# Antibody recognition of universal stress protein G

The target is bacterial universal stress protein G.

Target sequence: MYKTIIMPVDVFEMELSDKAIRHAEFLAQQDGVIHLLHVLPGSASMSLHRFAADVRRFEEHLQHEAETRLQTMVGHFSIDPSRIKTHVRFGSVRDVVNEMAKSWMRMSW

Starting antibody Fv, numbered sequentially along each chain (H: marks heavy, L: light, and target residues have no prefix): VH: QVQLVQSGAEVKKPGASVKVSCKASGYNVILTKMHWVRQAPGQGLEWMGRISIYYGRIKYAPRLQDRVTMTRDTSTSTVYMELSSLRSEDTAVYYCARTDVNLESDYWGQGTTVTVSS VL: DVVMTQSPLSLPVTLGQPASISCKSSQSLLNLFNEMLLHWFQQRPGQSPRRLIYKASNRASGVPDRFSGSGSGTDFTLKISRVEAEDVGVYYCMQSVKIPPTFGQGTRLEIK

Predicted structure:
Amino acid sequence: MYKTIIMPVDVFEMELSDKAIRHAEFLAQQDGVIHLLHVLPGSASMSLHRFAADVRRFEEHLQHEAETRLQTMVGHFSIDPSRIKTHVRFGSVRDVVNEMAKSWMRMSW
Amino acid sequence: QVQLVQSGAEVKKPGASVKVSCKASGYNVILTKMHWVRQAPGQGLEWMGRISIYYGRIKYAPRLQDRVTMTRDTSTSTVYMELSSLRSEDTAVYYCARTDVNLESDYWGQGTTVTVSS
Amino acid sequence: DVVMTQSPLSLPVTLGQPASISCKSSQSLLNLFNEMLLHWFQQRPGQSPRRLIYKASNRASGVPDRFSGSGSGTDFTLKISRVEAEDVGVYYCMQSVKIPPTFGQGTRLEIK
Repeated sequence: MYKTIIMPVDVFEMELSDKAIRHAEFLAQQDGVIHLLHVLPGSASMSLHRFAADVRRFEEHLQHEAETRLQTMVGHFSIDPSRIKTHVRFGSVRDVVNEMAKSWMRMSW
Repeated sequence: QVQLVQSGAEVKKPGASVKVSCKASGYNVILTKMHWVRQAPGQGLEWMGRISIYYGRIKYAPRLQDRVTMTRDTSTSTVYMELSSLRSEDTAVYYCARTDVNLESDYWGQGTTVTVSS
Repeated sequence: DVVMTQSPLSLPVTLGQPASISCKSSQSLLNLFNEMLLHWFQQRPGQSPRRLIYKASNRASGVPDRFSGSGSGTDFTLKISRVEAEDVGVYYCMQSVKIPPTFGQGTRLEIK
């Protein structure tokens, strides 16, 4: 069983640096897989239902931008790009991380 | 139409606190980050901190972090900035500002004048 | 903190003529995504600031095309191709690559 690293990132935050990338590479060692994860807040948590069309267009824009930035981040890793997977999700970071971890444990059966 | 409306001017004595409000009115579909920026009389702009709606994180300017508190009331679409232990150099106009994630647009409150005098 | 240095600090300009404002940073403003996180703001007399230029060279929504930004690394320039009366005010550069975001001292533009 290879090591699986979930690396939550905010690709829109100031002070993103190579140090976080190097740390993730250290944790993944020789054969681990790094999952870069960007979690966007969901509109349901903000009671924005009467603006649904605008909210959906905005969320689609954010998802596209986040996906693009995650792919750019892959290029900053030294390890083989095939060991790096990218994910954009909506919700909370904690819930998304827990669901991803549960999913992989079930697949390993 | 997005508007940011701030609370009115305040006069305070040294050592007091001030709490400035910033209410988003109208159509508030883009709630990514809310910033506070101040401007002393005849001086430039100073960033004080922001609330990231995205991740629920608050960042303060390191120079102010032990005196500033930023909070949000989602039921009223209002953000607050409280500055404690006021000094004469805290006399300024205080602005709230909101930006979208791609930086193409910004929205600024009208400013709140806070005067600290003995 | 990243120090932002503007020049000139006072800029009298004849109406209809070009204007140019320099901004220099104490360190590179390039982020991980190869974006120059240098922004320009305008503050007209008695008004709140507004963004003119983001990421060194992109005009913000609603900004006339007579405004342009350029530069890279640590050296940046705001240009106004033909100054109009409504351009009177103070212009600030700001970096957003490091916390805290920091502003230049401002350049006061006025019509002579």

All structures and binding outcomes here are computed predictions, not laboratory measurements.

## Round 1

The starting design, the first template, receives H:p.Thr32Tyr + H:p.Arg57Lys. H:Thr32 in CDR-H1 rests against Phe58, and H:Arg57 in CDR-H2 grazes Asp10.

The predicted effect is stronger binding, and the variant becomes the template. H:Lys57 forms a salt bridge with Asp10, while H:Tyr32 finds no steady partner. Elsewhere, H:Lys33 pairs with Glu13 and H:Asn28 meets Phe51, although H:Tyr55 loses its hydrogen bond to His38. Better charge pairing may explain the gain, but neither mutation can be credited alone.

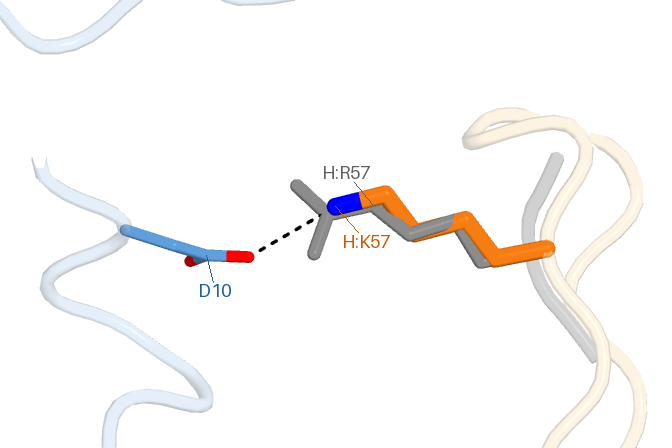
H:p.Arg57Lys beside Asp10, with the old binder laid onto the new pose, the old side chain gray, the new one orange and target residues blue. Dashes in these pictures mark polar contacts in a single prediction; the discussion ignores those that don't recur across predictions.

## Round 2

The mutations are L:p.Phe33Gly + L:p.Lys98Arg. L:Phe33 in CDR-L1 lies against Val11, Met14, Arg69 and Thr72, while L:Lys98 in CDR-L3 brushes Glu15.

Predicted binding drops sharply, and the template stays. L:Gly33 only skims Thr72, L:Arg98 has no lasting contact, and the salt bridge from L:Glu35 to Arg69 disappears. Glycine probably uncovers a partly nonpolar patch and loosens the loop, though its effect is not isolated.

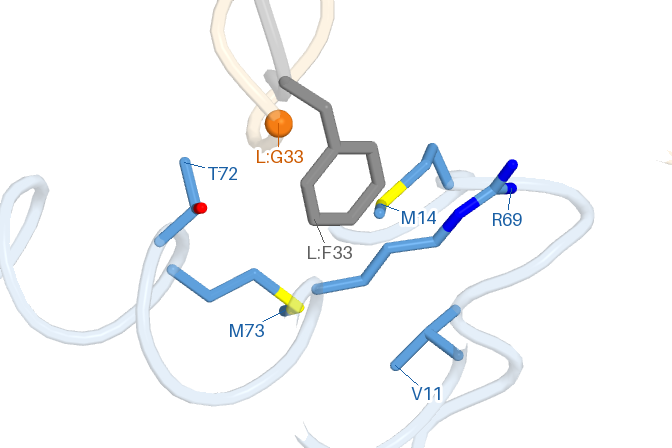
L:p.Phe33Gly with Val11, Met14, Arg69, Thr72 and Met73.

## Round 3

L:p.Val97Leu lengthens a CDR-L3 side chain that is in marginal contact with Glu15.

Introduced into the template, it produces no net change in predicted binding and is not kept. Leucine is just as peripheral, so its extra carbon apparently finds nothing to cover.

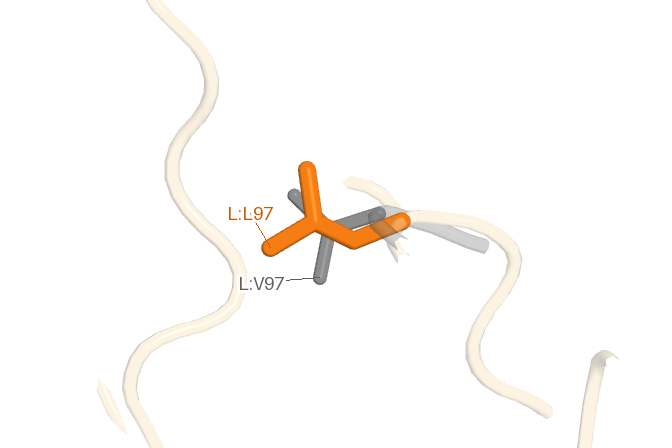
L:p.Val97Leu, with no target residue near enough to draw.

## Round 4

L:p.Phe33Leu replaces the ring lying against Val11, Met14, Arg69 and Thr72 with a branched aliphatic group.

The variant is predicted to perform on par with the template, which stays. Leucine retains Met14 and Arg69. H:Lys59 gains a salt bridge to Glu15 and H:Tyr55 a hydrogen bond to His38, while L:Glu35 releases Arg69 and the L:Ile99 backbone releases Glu15. These exchanges plausibly cancel.

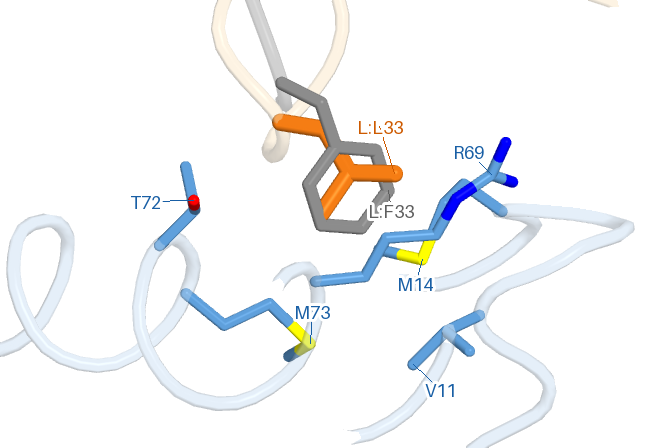
L:p.Phe33Leu among Val11, Met14, Arg69, Thr72 and Met73.

## Round 5

H:p.Arg50Tyr + L:p.Leu32Ile alters both chains. H:Arg50 in CDR-H2 forms a salt bridge with Glu13. L:Leu32 in CDR-L1 touches Leu16 and His76, and its backbone hydrogen-bonds to the latter.

The complex is expected to form about as readily, and neither mutation is kept. L:Ile32 preserves the leucine's contacts. H:Tyr50 hydrogen-bonds to Glu13 and leans on Met14, while H:Lys57 replaces H:Lys33 as a partner of Glu13. The new interactions seem to offset the lost charge.

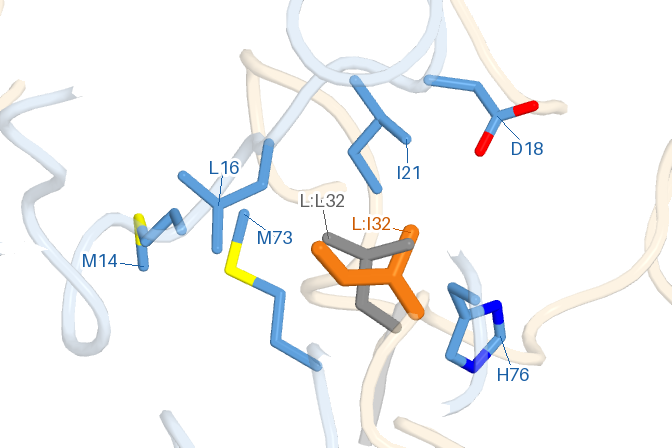
L:p.Leu32Ile with Met14, Leu16, Asp18, Ile21, Met73 and His76.

## Round 6

H:p.Tyr55Asn puts a small amide in place of a CDR-H2 ring that covers Leu40 and Pro41.

The modelled interface is likely worse than the template's, and the mutation is dropped. Asparagine makes only glancing contact with Asp10. The binder shifts, parting H:Asn28 from Phe51 and H:Leu31 from Val55, which suggests that the ring helps position the heavy chain.

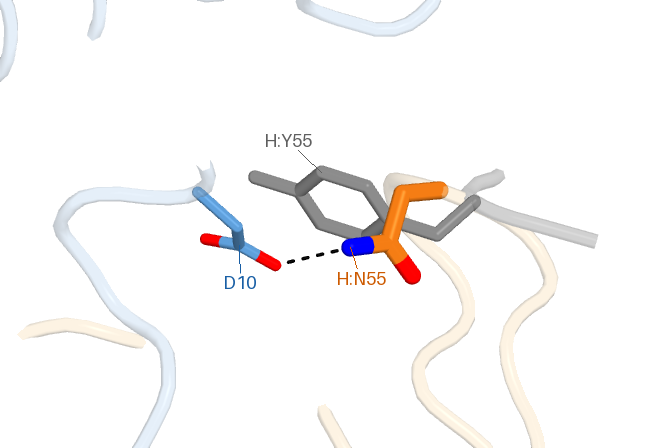
H:p.Tyr55Asn near Asp10, with the old binder laid onto the new pose.

## Round 7

H:p.Leu31Met changes a CDR-H1 residue that sits against Val55 and Phe58 on a target helix.

The predicted effect is stronger binding, and this variant becomes the template. Methionine keeps both contacts and adds Asp54, while L:Phe33 now reaches Met73. A longer, unbranched side chain probably follows the helix surface more closely.

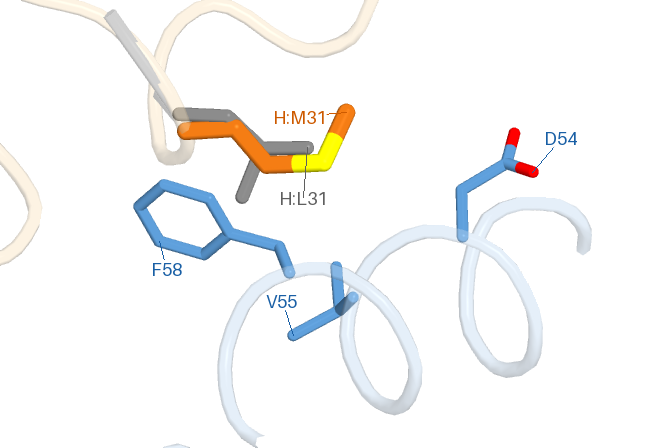
H:p.Leu31Met with Asp54, Val55 and Phe58.

## Round 8

H:p.Lys57His + L:p.Lys98Arg replaces two lysines that, in this template, form salt bridges with Asp10 and Glu15 respectively.

Computed binding drops, so both lysines stay. Neither replacement keeps its bridge, and the binder moves, drawing H:Met31 off Asp54 and Val55. Histidine is shorter and mostly neutral, so it probably suits Asp10 poorly, but the arginine may share responsibility.

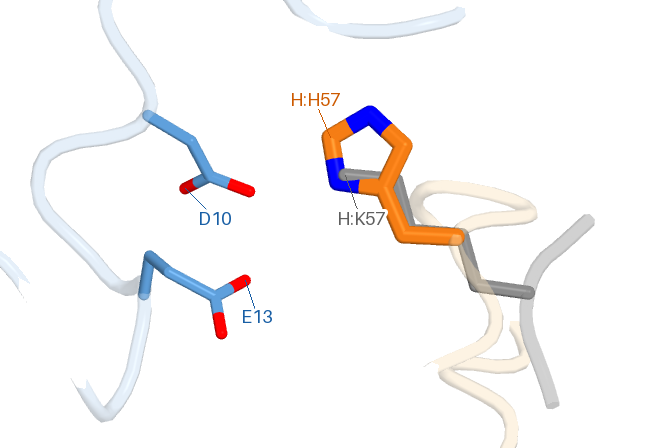
H:p.Lys57His with Asp10 and Glu13.

## Round 9

L:p.Phe33Tyr adds a hydroxyl to the ring that now contacts Val11, Arg69, Thr72 and Met73.

In the template, it produces a loss in predicted binding and is set aside. Tyrosine hydrogen-bonds to the Val11 backbone but gives up Met73. The new bond may not repay the cost of stripping water from the hydroxyl.

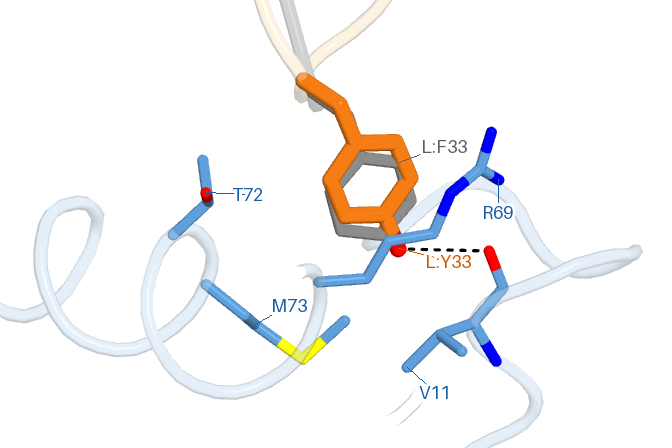
L:p.Phe33Tyr with Val11, Arg69, Thr72 and Met73.

## Round 10

The mutations are H:p.Met31Asp + H:p.Tyr55Phe. H:Met31 spans Asp54, Val55 and Phe58, and H:Tyr55 covers Leu40 and Pro41.

The variant is predicted to perform worse than the template, which stands. H:Phe55 keeps both ring contacts, but H:Asp31 disengages and the binder repositions. A carboxylate is plausibly unwelcome beside Asp54 and two nonpolar residues, although the missing hydroxyl may also count.

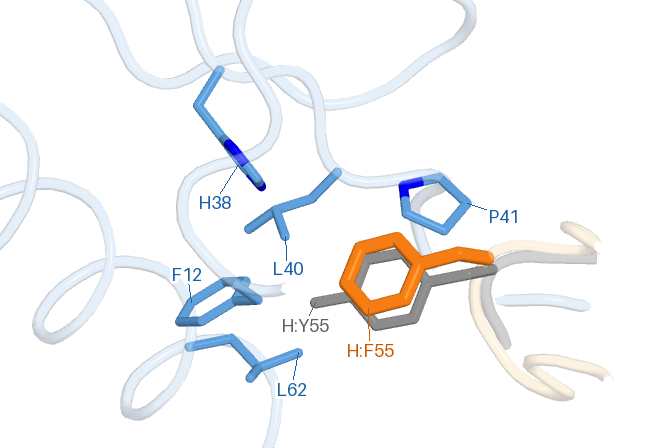
H:p.Tyr55Phe with Phe12, His38, Leu40, Pro41 and Leu62.

## Round 11

H:p.Tyr55Pro exchanges the aromatic group over Leu40 and Pro41 for a residue that constrains the backbone.

The complex is expected to form far less readily, and the template is unchanged. Proline makes no stable contact, and in the altered pose H:Asn28 leaves Phe51 while H:Met31 leaves Asp54 and Val55. Loop distortion may compound the loss of the aromatic surface.

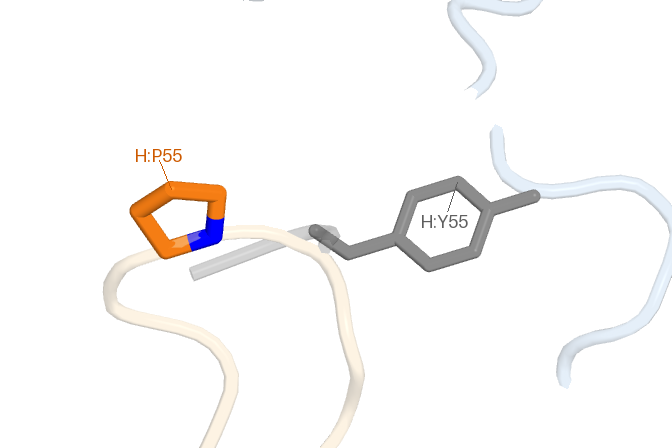
H:p.Tyr55Pro, with the old binder laid onto the new pose and no target residue near enough to draw.

## Round 12

H:p.Tyr54Thr alters the neighbouring CDR-H2 position. H:Tyr54 nestles among Pro41, Phe58, Glu59 and Leu62, hydrogen-bonding to Glu59 and the Gly42 backbone.

The computed interface is likely poorer than the template's, so tyrosine stays. Threonine retains only Pro41, and the binder settles differently. Although it also carries a hydroxyl, it appears too short to bridge the target's loop and helix.

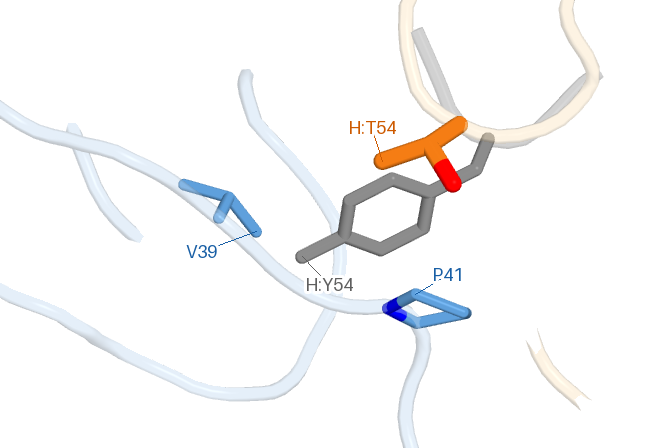
H:p.Tyr54Thr near Val39 and Pro41, with the old binder laid onto the new pose.

## Round 13

H:p.Tyr54Val places a small nonpolar residue where tyrosine links Pro41 and Gly42 with Phe58, Glu59 and Leu62.

The predicted effect is weaker binding, and the template stays. Valine, like threonine, holds only Pro41, both hydrogen bonds vanish, and the pose changes. That polar and nonpolar replacements behave alike suggests the site needs reach.

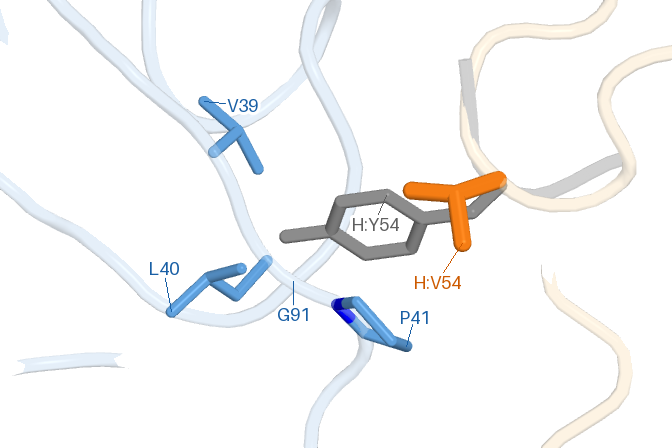
H:p.Tyr54Val near Val39, Leu40, Pro41 and Gly91, with the old binder laid onto the new pose.

## Round 14

L:p.Phe33Leu recurs, now in a template carrying H:Met31, where L:Phe33 touches Val11, Arg69, Thr72 and Met73.

Predicted binding rises, and the variant becomes the template. Leucine rests against Met14, Arg69 and Thr72. As in round 4, H:Lys59 pairs with Glu15 and L:Glu35 releases Arg69. H:Asn28 also gains a hydrogen bond to the Leu48 backbone, and framework residue H:Ser75 meets His49. Only H:p.Leu31Met separates the two backgrounds, so methionine and leucine may together let the whole Fv seat better.

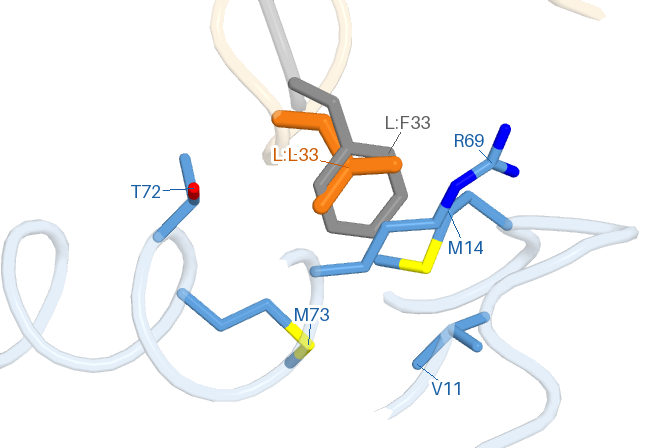
L:p.Phe33Leu with Val11, Met14, Arg69, Thr72 and Met73.

## Round 15

H:p.Tyr55Leu replaces a ring that now contacts Phe12, His38, Leu40 and Pro41 and hydrogen-bonds to His38.

Introduced into the template, it produces a loss in modelled binding and is discarded. Leucine merely brushes Phe12, Leu40 and Pro41 and cannot supply the hydrogen bond. Hydrophobicity alone seems insufficient here.

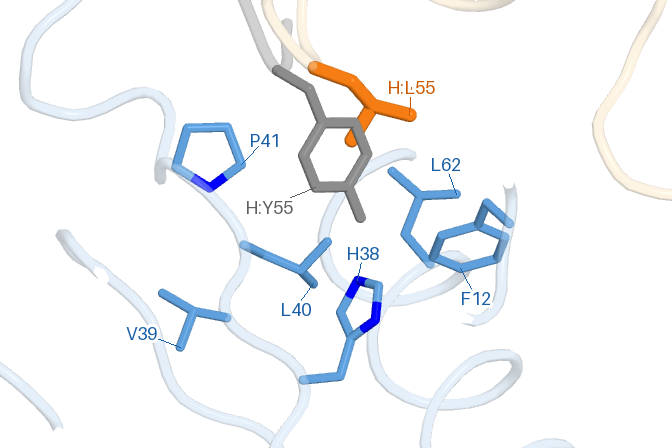
H:p.Tyr55Leu with Phe12, His38, Val39, Leu40, Pro41 and Leu62.

## Round 16

H:p.Tyr55Phe, this time alone, removes the hydroxyl that bonds to His38 and keeps the ring that meets Phe12, Leu40 and Pro41.

The variant is predicted to perform worse than the template and is not kept. Phenylalanine preserves those three contacts and adds Leu62, but loses His38. The hydroxyl therefore appears to matter in this template, probably through its hydrogen bond.

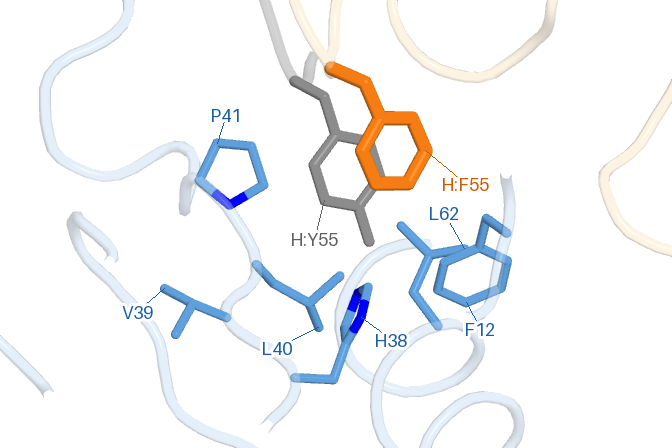
H:p.Tyr55Phe with Phe12, His38, Val39, Leu40, Pro41 and Leu62.

## What the predictions favor

The best design is the round 14 template, H:p.Leu31Met + H:p.Thr32Tyr + H:p.Arg57Lys + L:p.Phe33Leu. It is predicted to bind far better than the start, and its interface is modelled with confidence.

Final sequence: VH: QVQLVQSGAEVKKPGASVKVSCKASGYNVIMYKMHWVRQAPGQGLEWMGRISIYYGKIKYAPRLQDRVTMTRDTSTSTVYMELSSLRSEDTAVYYCARTDVNLESDYWGQGTTVTVSS VL: DVVMTQSPLSLPVTLGQPASISCKSSQSLLNLLNEMLLHWFQQRPGQSPRRLIYKASNRASGVPDRFSGSGSGTDFTLKISRVEAEDVGVYYCMQSVKIPPTFGQGTRLEIK

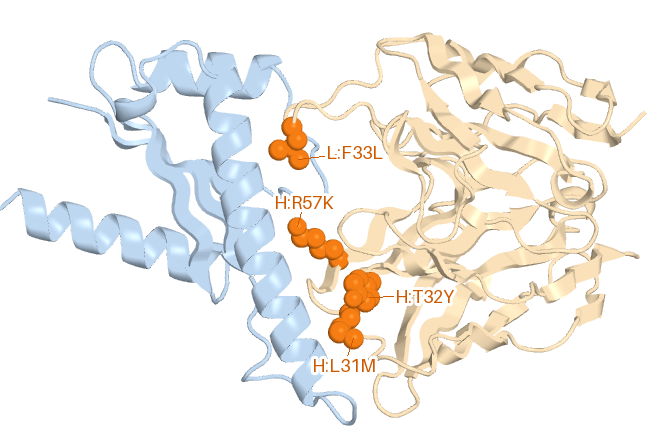
The final complex, with the target pale blue, the binder pale orange and side chains that differ from the start as orange spheres.

The predictions favor two tyrosines in CDR-H2: H:Tyr54 reaching from Gly42 to Glu59, and H:Tyr55 covering Leu40 and Pro41 while bonding to His38. The target's acidic loop is met by positive charge, with H:Lys57 at Asp10, H:Lys33 and H:Arg50 at Glu13, and H:Lys59 at Glu15, although a variant with H:Tyr50 holds level.

On either side, the predictions favor nonpolar side chains: flexible H:Met31 along Val55 and Phe58, leucine or isoleucine at L:32 beside Leu16 and His76, and leucine at L:33 once H:Met31 is present.

They disfavor small residues at H:54, every tested replacement at H:55, especially proline, and tyrosine at L:33. Glycine at L:33, aspartate at H:31, histidine at H:57 and arginine at L:98 also look best avoided, though that evidence comes only from paired mutations.